Scientist: The target is odorant-binding protein 56g-1 from Drosophilinae: MKATLALTLLLSYLTAFLVTGDAPDIGKVTTACLNENGVSAQDFADLKSGATKPEDVKDNVKCATQCMLVKLGFMDAQGNVLTDSIKSKFASSPMASAVNTALATCGGVKGANPCDTAFQIMACLQKNSQAIASMMHS

The starting design is a 65-residue minibinder: MTPREMGRELIREAAEKGDRDSYEAVAFFLILMLNSPLMSMEEYEELSEAVQETIEREEEKKRRQ

Predicted structure:
């Protein structure tokens, strides 16, 4: 409890600087979206360990994913990925070509609803980013 | 290049450029990895702390000018 509270206060302090500065508050967005969608610590741990298969991912996790993308301006509420916005963030990066290719492949993917669409696009991007990274290492 | 190494590269680029777009690219990458087993919880936390430290260093530098 006290260690968690101290971490939360530290993040809140840094968040105040980030809100008045130039960078997004990734930690605050993540926490808010997990809470709003009822994603438990166990759900999160299972995702990170790989124990949960893609077909078994719960709707609350999918909606938390969309929540984060919407709050940061990468997706709209209807589940449309904002590909030009994402591309512009990577424009001067060595990853620009890989990102552009992955978005061209994955940006039109549609799920059953906006939450499922967000999840499916992210899963598609994960697959395509890994394949492209493998080619860059050859 | 591993997802961890990709994240470190994006953070380094953001620190060099110091602009909002570069940090937003880091944010997108971290969301991409959040639901993925390709990056462990430890690696995710490492990158989250690294970007936070980079932002803190840049804000301190601005105050000293």

What is the site like?

Colleague: It is mostly helical, with hydrophobic target residues such as M68, L69, F90 and M122 bordered by polar K48, K89 and Q126. The binder lays helix 2 across it, with further contacts from helices 1 and 3 and a loop. Structures and outcomes alike are computer predictions, with nothing measured in a lab.

Scientist: What happens in the first trial, D21->Q/M39->Q/E56->Q?

Colleague: Predicted binding is greatly reduced. Originally, binder D21 forms a salt bridge with target K89, the binder's M39 backbone hydrogen-bonds to target K48, and binder E56 only grazes target L14. Neutral glutamine cannot replace the salt bridge, which may matter, but the variant cannot be placed reliably and no single substitution can be blamed.

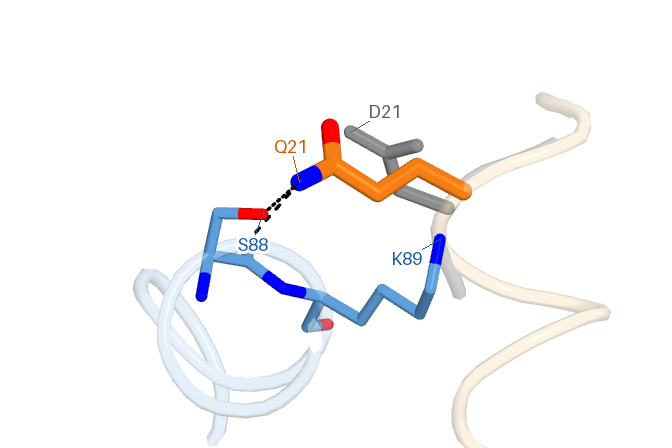
D21->Q near target S88 and K89, with the old side chain gray, the new one orange and target residues blue. Each close-up shows one of several predicted models, with close polar atoms joined by dashes; the description keeps to bonds found in a majority of the models.

Scientist: And N35->R on the starting design?

Colleague: It is predicted to be harmful. Binder N35, in the loop after helix 2, hydrogen-bonds to target T65. Long, charged arginine may not fit there, though its position is too uncertain to tell.

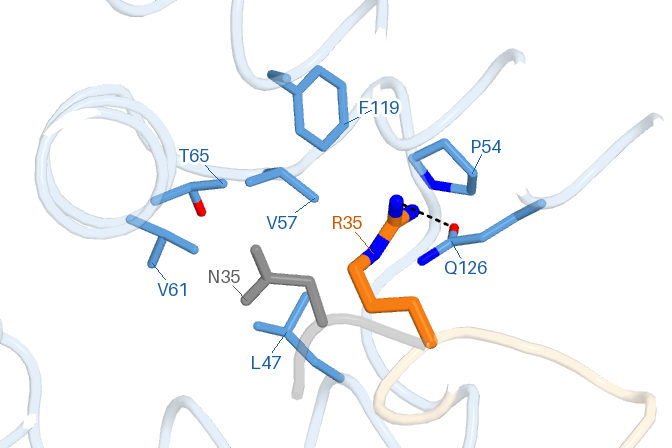
N35->R with target T65, F119 and Q126.

Scientist: What about R4->I/I31->L/L32->Y?

Colleague: The modelled interface deteriorates sharply, leaving no dependable arrangement. Binder R4 has no lasting contact, but in helix 2, I31 rests against target M68, L69 and L72, and binder L32 against target M122, L125 and Q126. Reshaping these two hydrophobic side chains is the likelier cause, though their effects cannot be separated.

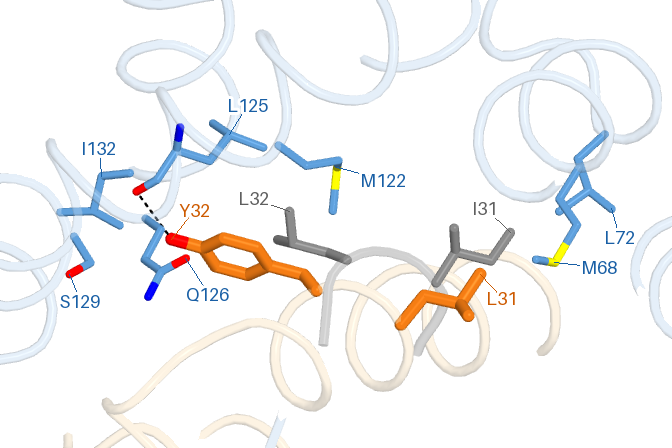
I31->L/L32->Y among target M68, L72, M122 and L125.

Scientist: How does M1->A/N35->S/K62->R fare?

Colleague: Predicted affinity is higher, and this becomes the current lead. Binder residue 1 trades contact with target H137 for a backbone-to-backbone hydrogen bond with target A133. Serine at binder position 35 hydrogen-bonds to target Q126 instead of T65. Binder R62 keeps lysine's salt bridge to target D22 and also lies against it. A small polar residue may suit the loop, but the gain belongs to the three together.

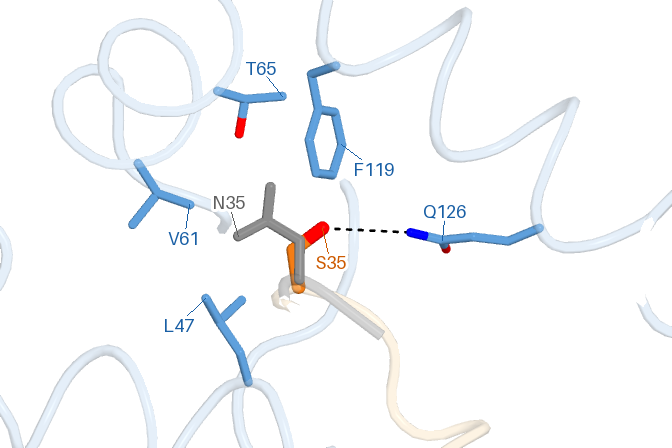
N35->S near target T65 and Q126.

Scientist: What does L32->H do to that lead?

Colleague: Predicted binding is reduced. Histidine still touches target M122, L125 and Q126, but the backbone hydrogen bond to Q126 disappears, as does the bond between binder A1 and target A133. A polar ring probably fits this largely greasy patch less well than leucine.

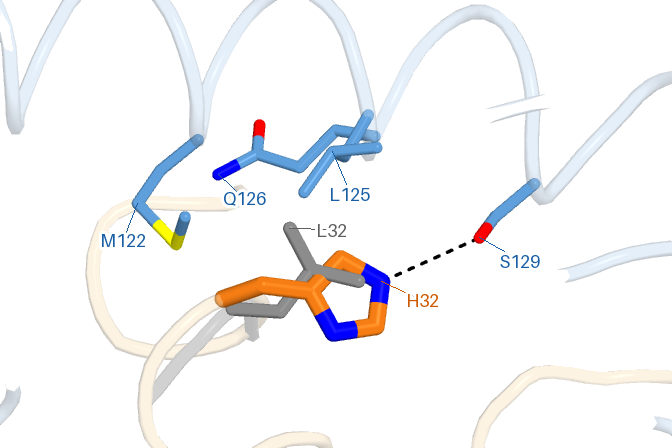
L32->H beside target M122, L125 and Q126.

Scientist: And D21->H/E42->M/E45->V?

Colleague: The combination is predicted to be deleterious. Binder H21 stays against target K89 without the salt bridge, while binder positions 42 and 45 make no consistent contact before or after. Binder F28 also loses target M122 and L125, and binder A1 loses its backbone bond. Both trials replacing D21 suggest that its charge matters, but neither isolates it.

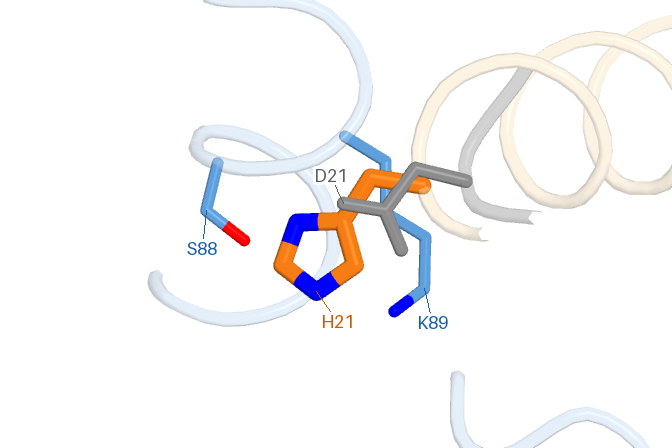
D21->H next to target S88 and K89.

Scientist: What comes of F28->L?

Colleague: Predicted affinity is far lower. Binder F28 reaches from helix 2 into a pocket formed by target L69, F74, I86, F90, M122 and L125. Leucine is hydrophobic too, but presumably cannot fill that space or meet the target's aromatic rings as well. There is no trustworthy placement of the variant to confirm this.

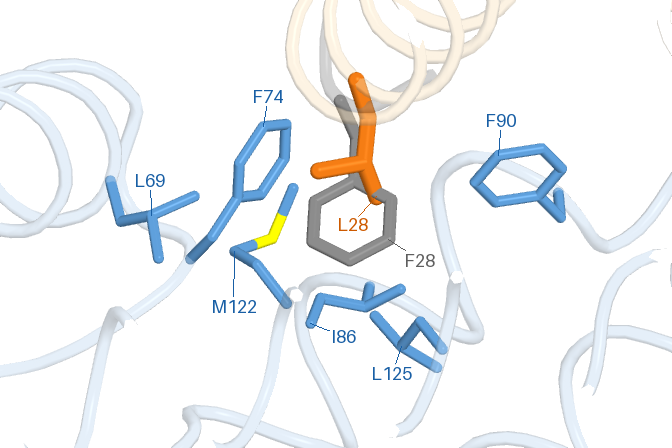
F28->L surrounded by target L69, F74, I86, F90, M122 and L125.

Scientist: How about S48->F?

Colleague: The modelled interface improves, and the substitution joins the current lead. Serine at this helix 3 position has no stable partner, whereas phenylalanine lies against target I26. The larger side chain seems to reach hydrophobic surface that serine leaves unused.

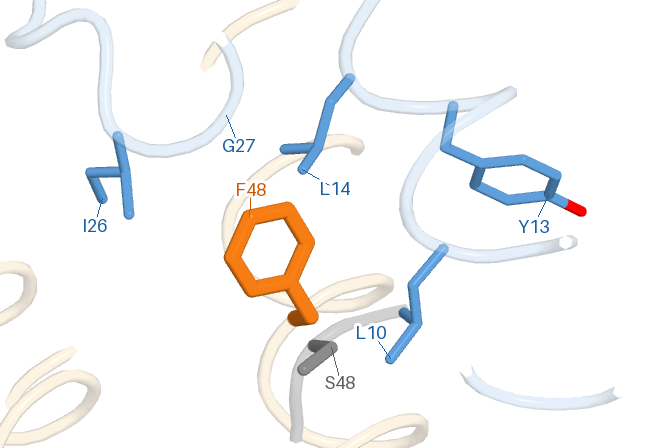
S48->F with target L14, I26 and G27.

Scientist: What is the effect of A25->L?

Colleague: It is predicted to be very harmful. Binder A25 nestles against target K89 and F90, and leucine retains only F90. In the binder's helix 1, L10 also loses target F90, and E13 no longer rests on target S93. The extra bulk probably prevents close approach of both binder helices.

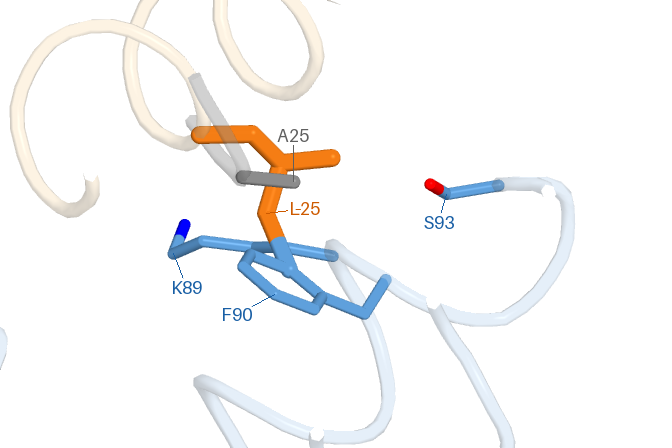
A25->L facing target K89, F90 and S93.

Scientist: And I31->A/L32->F/Q52->E?

Colleague: Predicted binding is much reduced, and the new contacts cannot be read with confidence. Alanine removes most of the side chain that meets target M68, L69 and L72, while phenylalanine adds bulk by target M122, L125 and Q126. Either could spoil the fit. Binder Q52 has no regular contact in the current lead, though its new charge could contribute.

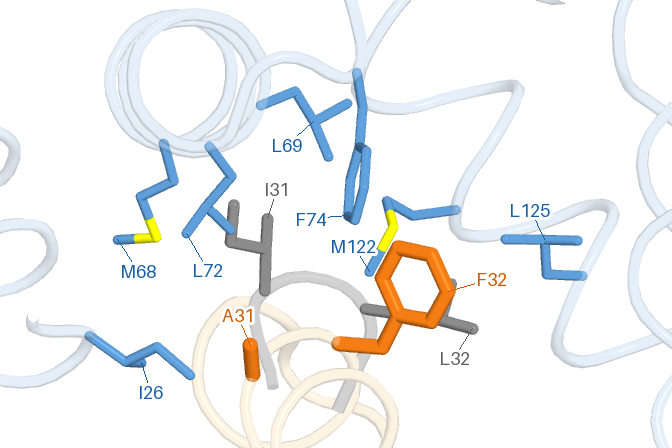
I31->A/L32->F among target M68, L69, L72, M122 and L125.

Scientist: What does F48->M give?

Colleague: Lower predicted affinity. Methionine still reaches target I26, but binder S35 loses contact with target F44. A flat, rigid ring may brace helix 3 better than a flexible chain, although the local contacts do not settle it.

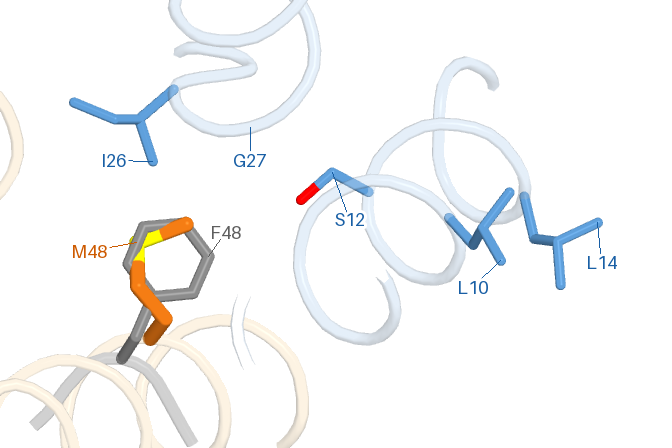
F48->M near target L14, I26 and G27.

Scientist: And the trial with E45->H/F48->Y/Q52->F?

Colleague: Here the modelled interface deteriorates. Binder residue 48 moves from target I26 to G27, binder residue 45 gives up a faint contact with target L9, and binder F52 merely brushes target A23. Binder R20, E24 and P37 also lose contacts with target D22, P24 and K48, respectively. Tyrosine's hydroxyl might displace the ring, but the other substitutions cloud that reading.

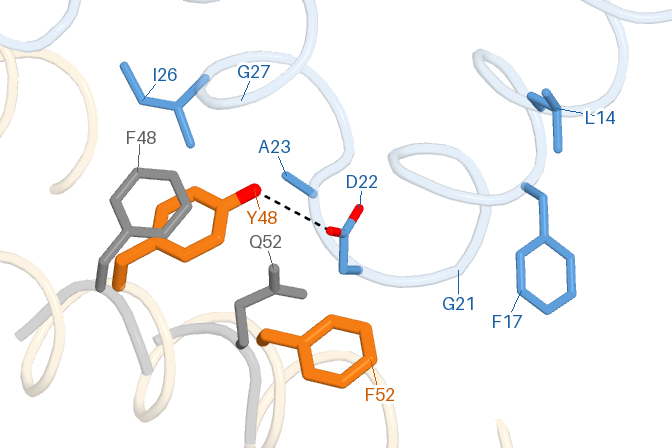
F48->Y/Q52->F with target A23, I26 and G27.

Scientist: What happens with P37->A?

Colleague: Predicted binding is essentially unchanged, so proline stays. It touches target K48, and alanine touches target L47 as well. The binder shifts, its S40, M41 and Y44 gaining contacts with target K48, F44 and T30, while its L10 and E13 let go of target F90 and S93. Gains around the loop and helix 3 may offset losses along helix 1.

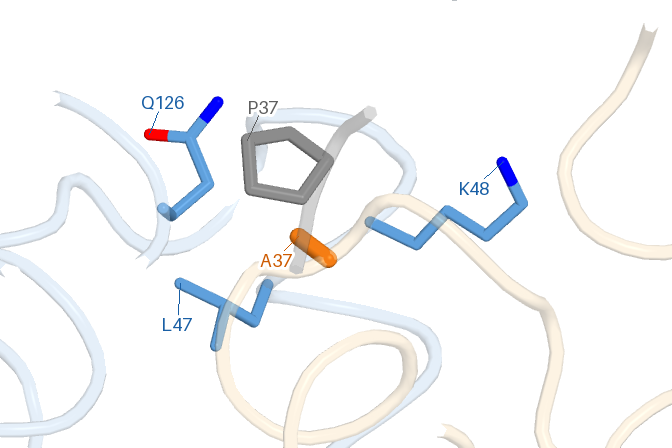
P37->A beside target L47, K48 and Q126.

Scientist: And S22->A?

Colleague: That is predicted to be neutral and is not kept. Binder S22 only skims target K89, and alanine has no persistent contact, so the hydroxyl appears to contribute little.

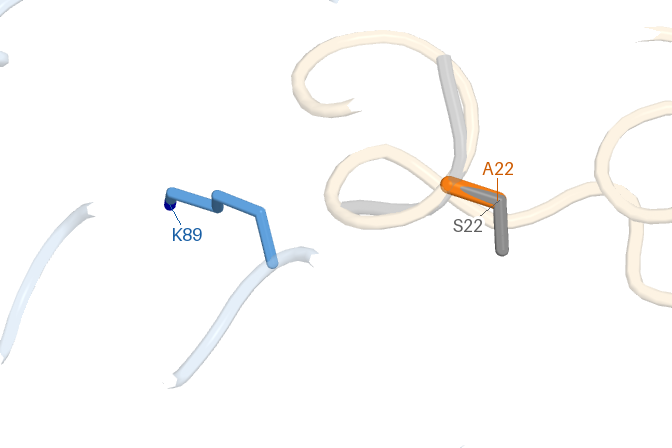
S22->A near target K89.

Scientist: How does I31->V fare?

Colleague: It is predicted to be beneficial and enters the current lead. Valine keeps target M68 and L69 but releases target L72, which binder A27 now contacts. Binder F28 loses target L125. Removing one carbon while keeping the branch near the backbone may let helix 2 settle more comfortably. Leucine and alanine lack that branch, but appear here only alongside other substitutions.

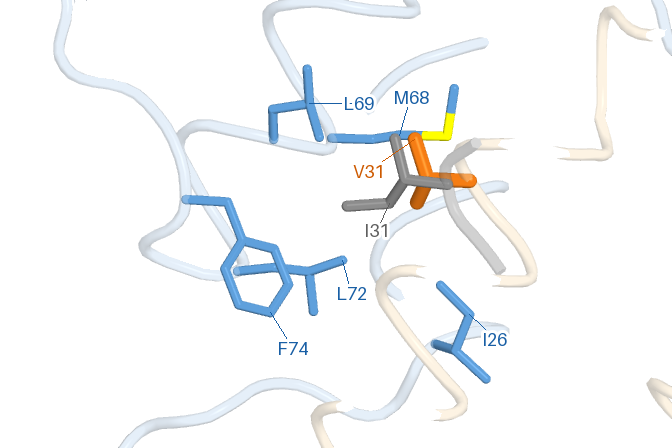
I31->V with target M68, L69 and L72.

Scientist: What about L32->F by itself?

Colleague: Predicted affinity is much lower. Phenylalanine touches target M122, L125 and Q126, as leucine does, but the backbone hydrogen bond to Q126 is lost. Histidine loses it too, which suggests that a ring, polar or not, pushes the end of helix 2 out of position.

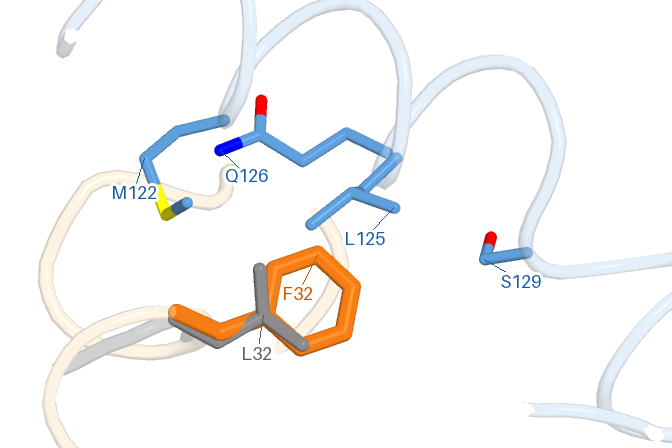
L32->F against target M122, L125 and Q126.

Scientist: Which design is best overall?

Colleague: The one carrying M1->A/I31->V/N35->S/S48->F/K62->R. Its predicted binding is greatly improved over the start, and its interface is modelled with confidence. Its sequence is: ATPREMGRELIREAAEKGDRDSYEAVAFFLVLMLSSPLMSMEEYEELFEAVQETIEREEEKRRRQ

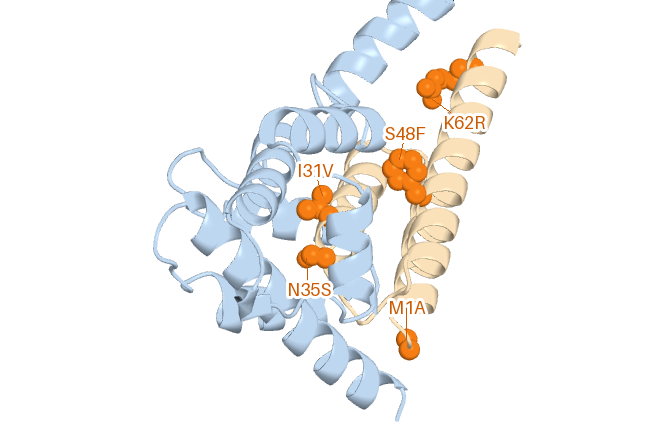
The final complex, with the target pale blue, the binder pale orange and side chains that differ from the start as orange spheres.

Scientist: So what does this target want from a binder?

Colleague: The predictions favor a closely fitted hydrophobic face on helix 2: small alanine at 25 against target K89 and F90, phenylalanine at 28 in the pocket, compact valine at 31, and leucine at 32 with its backbone bonded to target Q126. On helix 3, they favor phenylalanine at 48 against target I26. Less certainly, since the evidence comes from combined substitutions, they favor an acid at binder position 21 facing target K89 and a small polar residue at 35.

Binder positions 22 and 37 tolerate alanine without predicted gain. The changes to avoid are extra bulk at 25, a smaller side chain at 28, rings at 32 and arginine at 35. In these models, side chains at the core need the appropriate size and shape as well as hydrophobicity.